# A nanobody interface with a Streptomyces excisionase family protein

The target is an excisionase family DNA binding protein from Streptomyces.

Target sequence: MTDPTPELWTRDDIATHLGIAPGSVRRWISRHQVPRVDFVEVAGRPMARYRAADVRTAAASAPGRGARTDRPRA

Starting nanobody, numbered sequentially along the chain: DVQLVESGGGSVQAGGSLRLSCAASGRLSSSDLLAWFRQAPGKEREFVVAILLASGFTSYADSVKGRFTISVDNAKDTVYLQMNSLKPEDTAVYYCAADRQGDGSDYDFAYWGLGTQVTVSS

A model of the two together, with the target as the first chain:
Amino acid sequence: MTDPTPELWTRDDIATHLGIAPGSVRRWISRHQVPRVDFVEVAGRPMARYRAADVRTAAASAPGRGARTDRPRA
Amino acid sequence: DVQLVESGGGSVQAGGSLRLSCAASGRLSSSDLLAWFRQAPGKEREFVVAILLASGFTSYADSVKGRFTISVDNAKDTVYLQMNSLKPEDTAVYYCAADRQGDGSDYDFAYWGLGTQVTVSS
Repeated sequence: MTDPTPELWTRDDIATHLGIAPGSVRRWISRHQVPRVDFVEVAGRPMARYRAADVRTAAASAPGRGARTDRPRA
Repeated sequence: DVQLVESGGGSVQAGGSLRLSCAASGRLSSSDLLAWFRQAPGKEREFVVAILLASGFTSYADSVKGRFTISVDNAKDTVYLQMNSLKPEDTAVYYCAADRQGDGSDYDFAYWGLGTQVTVSS
């Protein structure tokens, strides 16, 4: 069942949700293959938007979540 | 890597039409956001129109809505800009640009053509 008016996020929204720098979002999106939905004009430039649900799903499924915190220190 | 080459610029009188082409030497990808920008002398480069290839979603700057139309010929890897009802204010160098997801770039719109001049006289 799809939401007829999905919540859409820019890079800044995604950065906030993930707790990462905005400059890292472009690479994160590409790695997780999150599709672009549309774009809006921000400061005279088109800025892509993504479904919040797709970002949340990708973040929940990310490989290596917590993996580095498992490593014992030598 | 993609190279973009614009063509179809020229001089026309106000009220006239021009069709710009942007040929990609590499393949266009469904993940590409393709755009036309323009820059008039002494002004900042400004957004004209973009299309998201995957969905066909398009959005136009207010100044060109209803007069300009973007289209794509996927078989030829070519983007077009049909410009109708041209005004002297449309005089600028027009650039084709691409923003490719997964290109390793840290910034948006890493690929630009060299531009094509459009001159609209009264």

Every structure and binding outcome described here came from computation, and none was measured experimentally.

## CDR2 and the base of CDR3

Step 1 made T58I in CDR2 and F109D in CDR3, and predicted binding was much weaker than for the starting design. The nanobody's Thr58 had only grazed the target's Phe39, while its Phe109 had rested against the target's Pro46. The variant could not be placed reliably on the target, so its contacts were unknown. Replacing a ring with a carboxylate beside a nonpolar proline was a plausible cause, though T58I may have contributed.

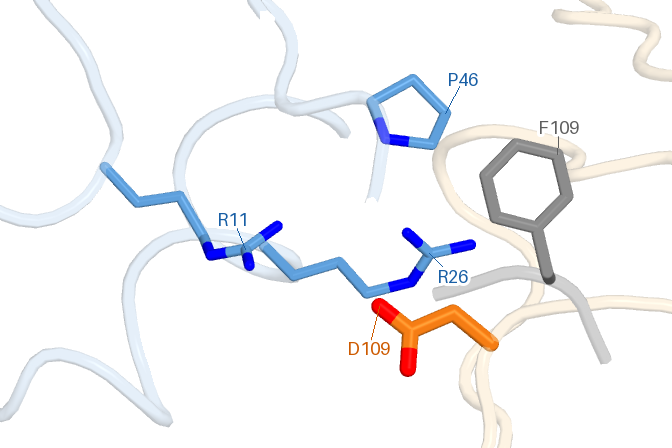
F109D near the target's Arg11, Arg26 and Pro46, with the variant laid onto the earlier pose; the old side chain is gray, the new one orange and target residues blue. These views use one predicted model apiece and draw its polar contacts as dashes; the description keeps to bonds found in a majority of the models.

In step 2, D32N in CDR1 and F57I in CDR2 ranked far worse than the start. Asp32 had been in marginal contact with the target's Arg36, and Phe57 had lain against Asp38 and Phe39 on a target strand. No dependable pose emerged. The lost charge or the change from a flat ring to a branched chain could have been responsible.

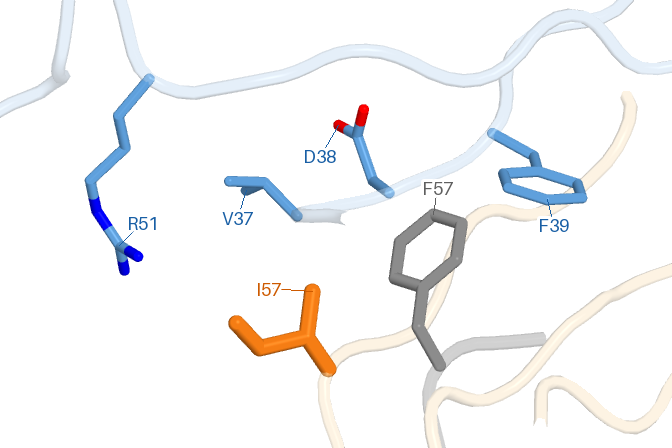
F57I with the target's Val37, Asp38, Phe39 and Arg51.

Step 3 paired L52I in CDR2 with D99E in CDR3, and the modelled interaction got weaker. Leu52 had covered the target's Arg36, Val37 and Asp38; isoleucine exchanged the Val37 contact for Phe39. Glu99 kept the aspartate's salt bridges to the target's Arg26 and Arg36 and its backbone hydrogen bond with Arg36, and also leaned against that arginine. With so much preserved, the contacts did not explain the decline.

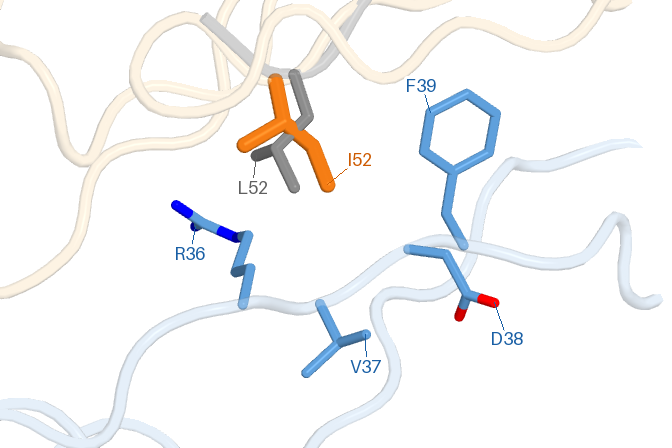
L52I beside the target's Arg36, Val37, Asp38 and Phe39.

The two histidines of step 4, L52H and F109H, were computed to be strongly unfavorable. Both replaced hydrophobic side chains, one lying along the target's Arg36 to Asp38 and the other against its Pro46. The resulting complex was too uncertain to interpret. A polar imidazole may have been a poor substitute at either site.

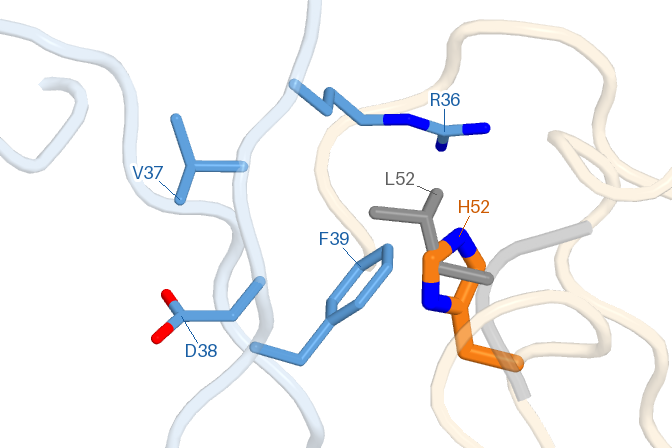
L52H with target residues Arg36 through Phe39.

## CDR3 by the target's helices, CDR2 by its strands

With T58R and D103Q in step 5, predicted binding was weaker. Arg58 brushed the target's Phe39 just as threonine had. In CDR3, Asp103 had formed a salt bridge with Arg26 on a target helix, whereas neutral Gln103 hardly reached it. The nanobody's unchanged Asp108 also lost its salt bridges to Arg11 and Arg26. This suggested that the loop's acidic residues worked as a network, although the added positive charge at 58 could also have mattered.

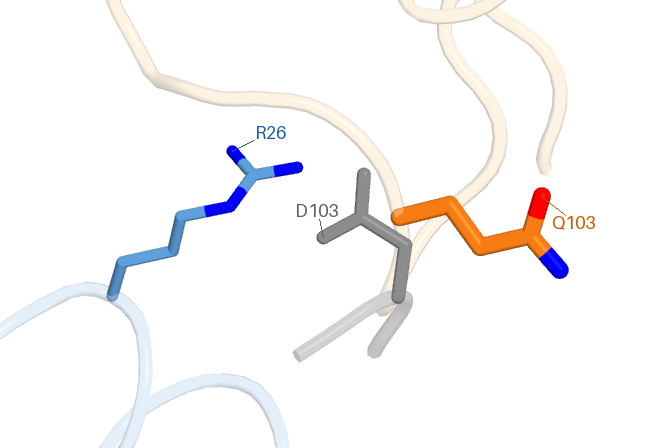
D103Q and the target's Arg26.

Step 6 tested L52V with D108T, which ranked much worse than the starting design, still the running best. Valine shortened the side chain that had spanned the target's Arg36 to Asp38, and threonine removed the charge that had bridged its Arg11 and Arg26. No trustworthy binding mode was found, and either loss could have accounted for that.

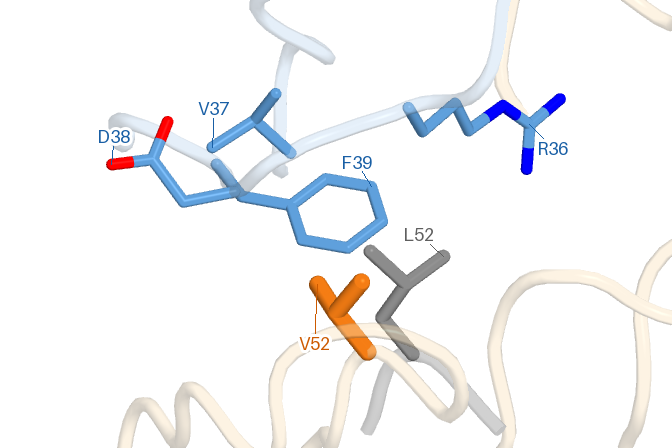
L52V next to the target's Arg36, Val37, Asp38 and Phe39.

Step 7 introduced S59M in CDR2 and G102D in CDR3, and the modelled interaction got stronger. Met59 touched the target's Phe39, as serine had, but offered a longer, nonpolar side chain. Gly102 had only skimmed the target's Ser30, and Asp102 now made a hydrogen bond to it. The new acid may also have suited this arginine-rich surface. Although their shares could not be separated, both mutations were carried forward in the new running best.

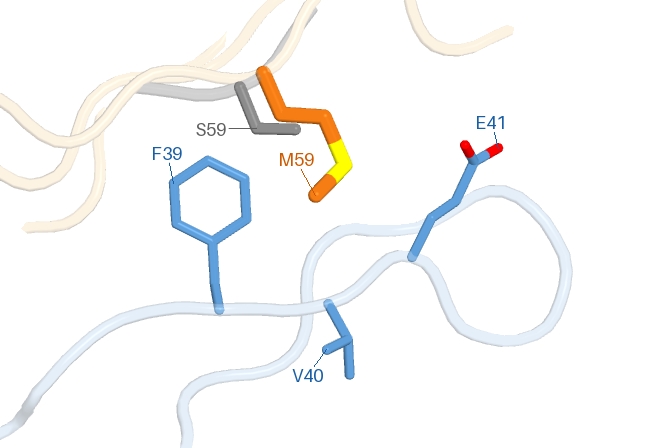
S59M alongside the target's Phe39, Val40 and Glu41.

For step 8, A50L and L52T in CDR2, predicted binding was much weaker than for that new design. Leu50 met the same target residues as alanine, Phe39 and Pro46. Leu52 had by now been reaching from Arg36 through Phe39, but Thr52 retained only Phe39. Elsewhere, the nanobody's Gln101 lost a hydrogen bond to Arg36, while its Leu33 gained contact with Arg36 and its Met59 with Pro46. Reduced coverage at 52 was a likely cost, perhaps compounded by crowding at 50.

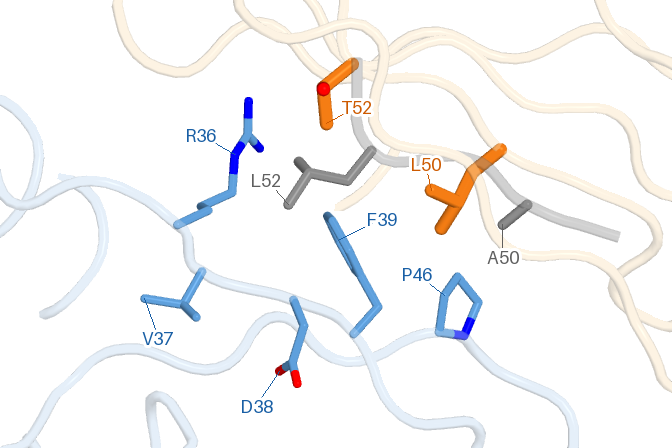
L52T and A50L with the target's Arg36 through Phe39 and Pro46.

Step 9 combined D99N and D108S, a change computed to be highly unfavorable. Both CDR3 aspartates had paired with the target's Arg26. Asp99 had also engaged Arg36, and Asp108 had bridged to Arg11 and made a backbone hydrogen bond with Arg45. The variant had no convincing pose. Asparagine and serine can form hydrogen bonds but not salt bridges, so the result pointed to a need for charge at one or both positions.

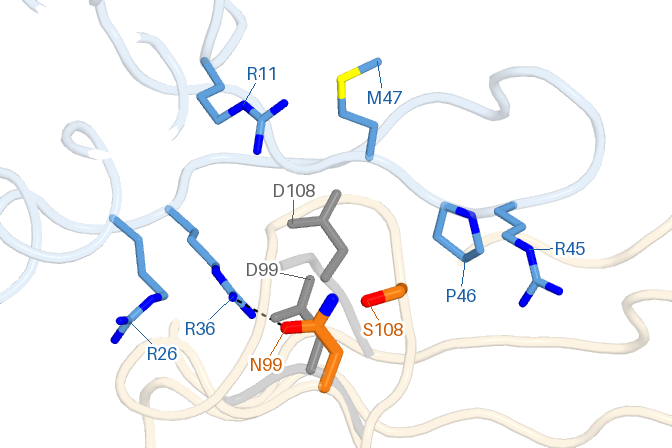
D99N and D108S among the target's Arg11, Arg26, Arg36, Arg45, Pro46 and Met47.

## CDR1 and CDR2

In step 10, L52V and F57Y made the modelled interaction far weaker. The original leucine and phenylalanine had both contacted the target's Asp38 and Phe39, with leucine extending to Arg36 and Val37. The variant's position on the target was unresolved. Valine at 52 had also featured in step 6, which cast suspicion on its shorter reach without clearing the tyrosine's added hydroxyl.

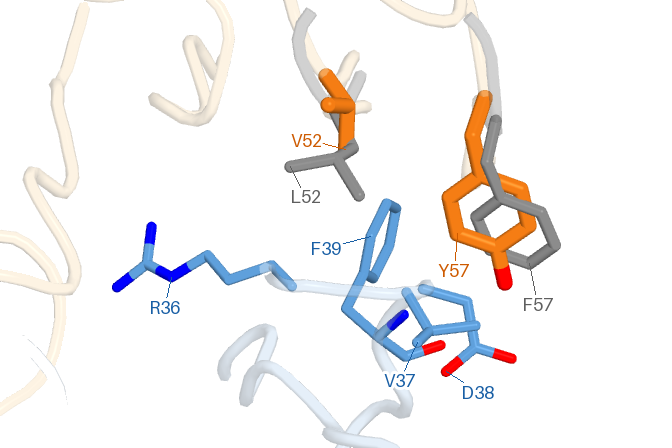
L52V and F57Y near the target's Arg36 through Phe39, with the variant superimposed on the earlier pose.

Step 11, L33R in CDR1 with I51G in CDR2, ranked far worse. Arg33 kept leucine's contact with the target's Phe39 but pressed against Arg36, bringing two positive charges together. The nanobody's Ser31 and Asp99 lost their backbone hydrogen bonds with Arg36, and Asp99 lost its salt bridge to Arg26. A new bridge from Asp32 to Arg36 and added contacts with the target's Gly44 and Pro46 did not compensate. Repulsion was a reasonable explanation. Position 51 stayed at the fringe of Phe39, but glycine there may have loosened CDR2.

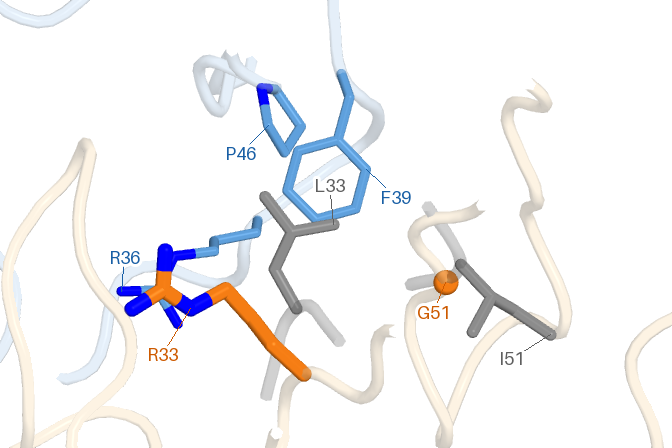
L33R and I51G with the target's Arg36, Phe39 and Pro46.

After S31Q and L52I in step 12, predicted binding was much weaker. Gln31 in CDR1 preserved serine's backbone hydrogen bond with the target's Arg36, added a bond to that residue's backbone and touched Pro35. Ile52, however, reached only Asp38 and Phe39, giving up Arg36 and Val37, and the nanobody's Ala50 lost Pro46. Isoleucine branches closer to the backbone than leucine and may have fitted less well, though the larger glutamine could also have shifted the interface.

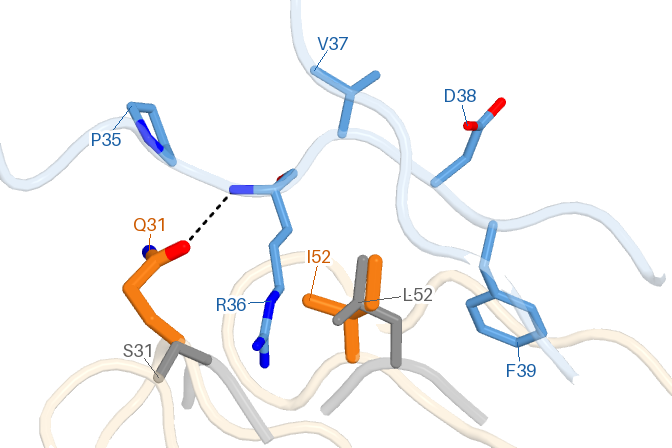
L52I and S31Q beside target residues Pro35 through Phe39.

## The flanks of the interface

Step 13 brought F57S together with Q101Y, and the pair was computed to be favorable. Gln101 in CDR3 had contacted the target's Ile29 and hydrogen bonded to Arg36 and the Val34 backbone. Tyr101 gave up the bond to Arg36 but bonded to the backbones of both Ile29 and Val34, and it nestled against Ile29, Ser30, Val34 and Arg36. A ring tipped with a hydroxyl seemed well suited to this junction of helix and loop. The nanobody's Asp106 also gained a backbone hydrogen bond with Arg11 and contact with Gly23.

Ser57 kept the target's Phe39 and lost Asp38, so the ring at 57 was dispensable in this combination. The contacts pointed toward tyrosine as the source of the gain, but it was not tested alone. Both mutations joined the running best.

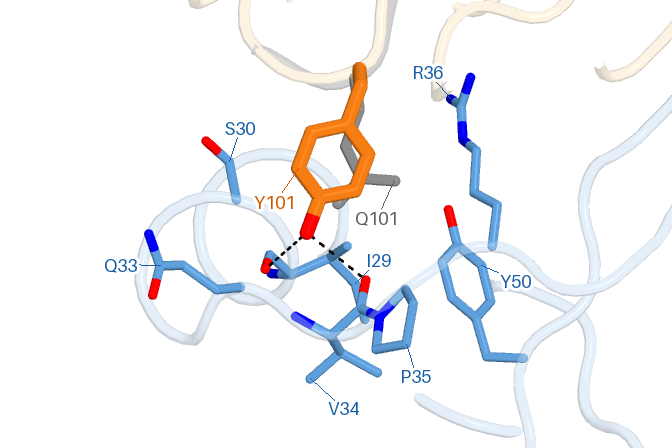
Q101Y among the target's Ile29, Ser30, Gln33, Val34, Pro35, Arg36 and Tyr50.

Step 14 made S30R in CDR1 and the reversion M59S, leaving predicted binding about the same. The nanobody's position 30 had no consistent target contact with either side chain. Met59 had been spanning the target's Phe39, Val40 and Glu41, and serine kept only Phe39. Framework residue Phe47 picked up Glu41, while Asp106 lost Gly23. Methionine therefore appeared not to be essential here, unless Arg30 masked its loss. The running best was unchanged and kept Met59.

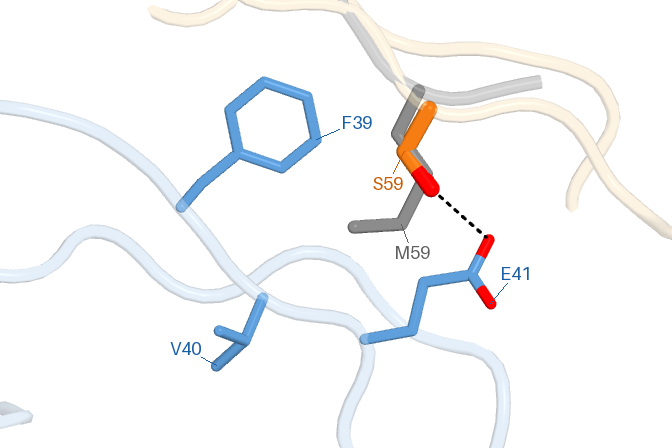
M59S with the target's Phe39, Val40 and Glu41.

## Around the target's Arg36

The step 15 mutations, S57T and D99L, ranked much worse. Threonine added a methyl group beside the target's Phe39. Leucine removed the carboxylate that had linked the target's Arg26 and Arg36, and no reliable complex was obtained. A hydrocarbon between two arginines seemed the likelier problem, although isoleucine, also branched near the backbone, had been part of a weaker design at 57 in step 2.

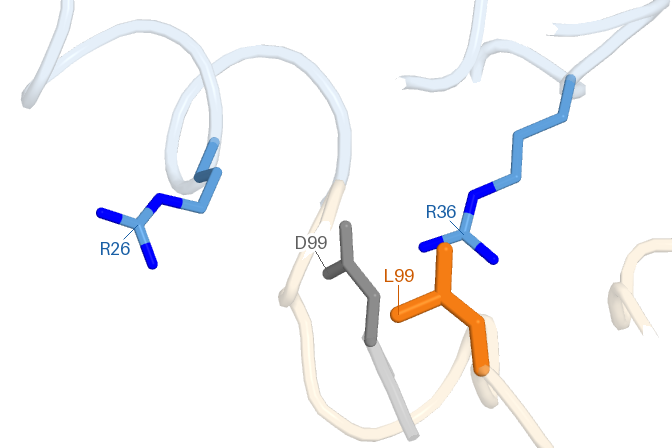
D99L with the target's Arg26 and Arg36.

When step 16 applied L52I and D99I, the modelled interaction got far weaker. Leu52 had been lying against the target's Arg36, Asp38 and Phe39, and Asp99 had held its two salt bridges. The variant's placement was too doubtful to yield contacts. The result agreed with steps 9 and 15, which also removed the charge at 99, but the altered shape at 52 was a second possible cause.

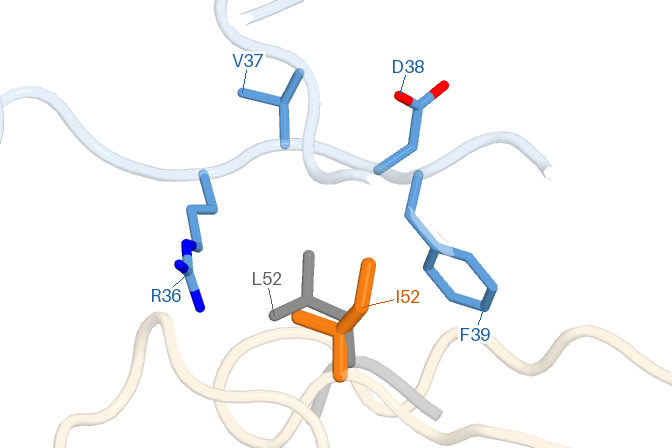
L52I near the target's Arg36 through Phe39, with the variant overlaid on the earlier pose.

Step 17 used L33I and L52E and was computed to be very unfavorable. Both leucines had touched the target's Phe39, with Leu33 also reaching Pro46. No credible pose resulted. Glutamate at 52 would have put a charge near that aromatic ring and the target's acidic Asp38, so an acid was not necessarily welcome just because Arg36 was close. The effect of Ile33 remained unknown.

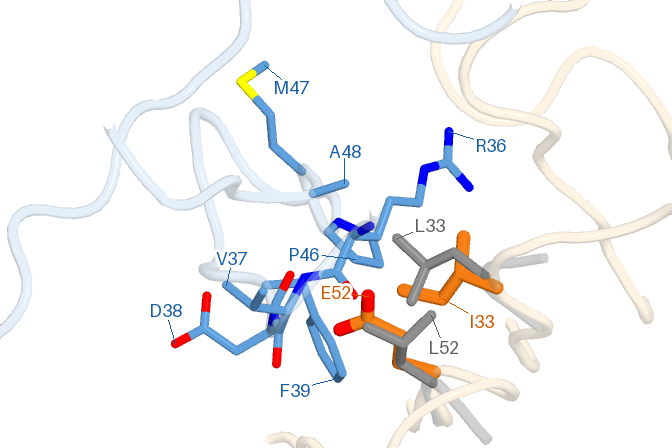
L33I and L52E near the target's Arg36 through Phe39 and Pro46 through Ala48, with the variant laid onto the earlier pose.

Step 18 preserved both charges with D99E and R100K, and predicted binding was much weaker. Glu99 still bridged the target's Arg26 and Arg36 but lost the backbone hydrogen bond with Arg36. Lys100 made no lasting contact, whereas Arg100 had formed a backbone hydrogen bond with Arg26. Three other nanobody residues lost partners: Phe37 lost Pro46, Asp102 lost the target's Ser30, and Asp103 lost Arg26. The spread of these losses suggested that CDR3 depended on side-chain geometry as well as charge.

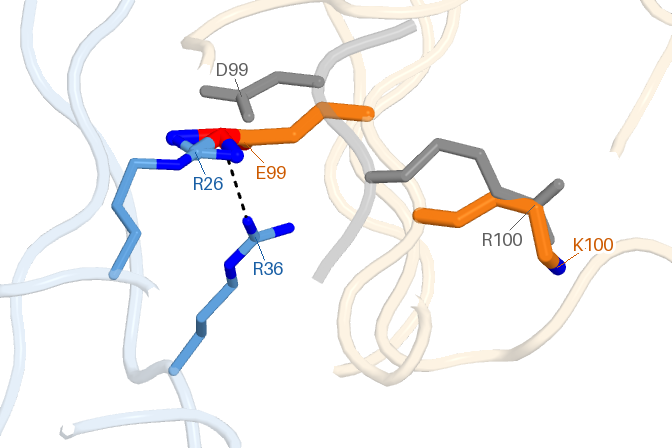
D99E and R100K with the target's Arg26 and Arg36.

## The complete interface

The best design overall came from step 13 and carried F57S, S59M, Q101Y and G102D. It ranked far better than the start, and its interface was predicted with moderate confidence.

Final sequence: DVQLVESGGGSVQAGGSLRLSCAASGRLSSSDLLAWFRQAPGKEREFVVAILLASGSTMYADSVKGRFTISVDNAKDTVYLQMNSLKPEDTAVYYCAADRYDDGSDYDFAYWGLGTQVTVSS

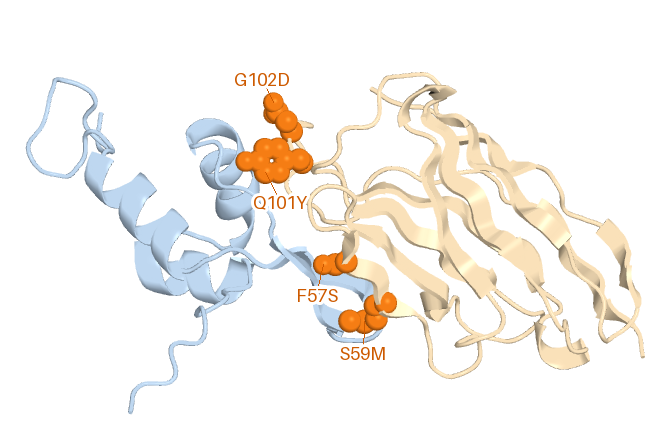
The whole final complex, with the target pale blue, the nanobody pale orange and the side chains that differ from the start as orange spheres.

Because mutations always came in pairs, preferences at single positions remain inferences. The predictions favored an acidic CDR3 facing the target's arginines: Asp99 with Arg26 and Arg36, Asp103 with Arg26, Asp106 with Arg27, and Asp108 with Arg11 and Arg26. They also favored keeping the nanobody's Arg100, with Tyr101 against the target's Ile29 and Val34 and Asp102 bonded to its Ser30.

Over the target's Phe39 and Pro46, the predictions favored nonpolar side chains: Leu33, a small Ala50, Leu52 and Phe109, alongside the untested framework residues Phe37 and Phe47. Every variant that replaced Leu52 ranked worse. There was more latitude at 57, where serine could stand in for phenylalanine, and at 59, where methionine or serine could serve.

The changes to avoid, on these predictions, were neutralizing the aspartates at 99, 103 or 108, lengthening Asp99, placing a positive charge beside the target's Arg36, and putting shorter, differently branched or polar side chains in place of Leu52 or Phe109.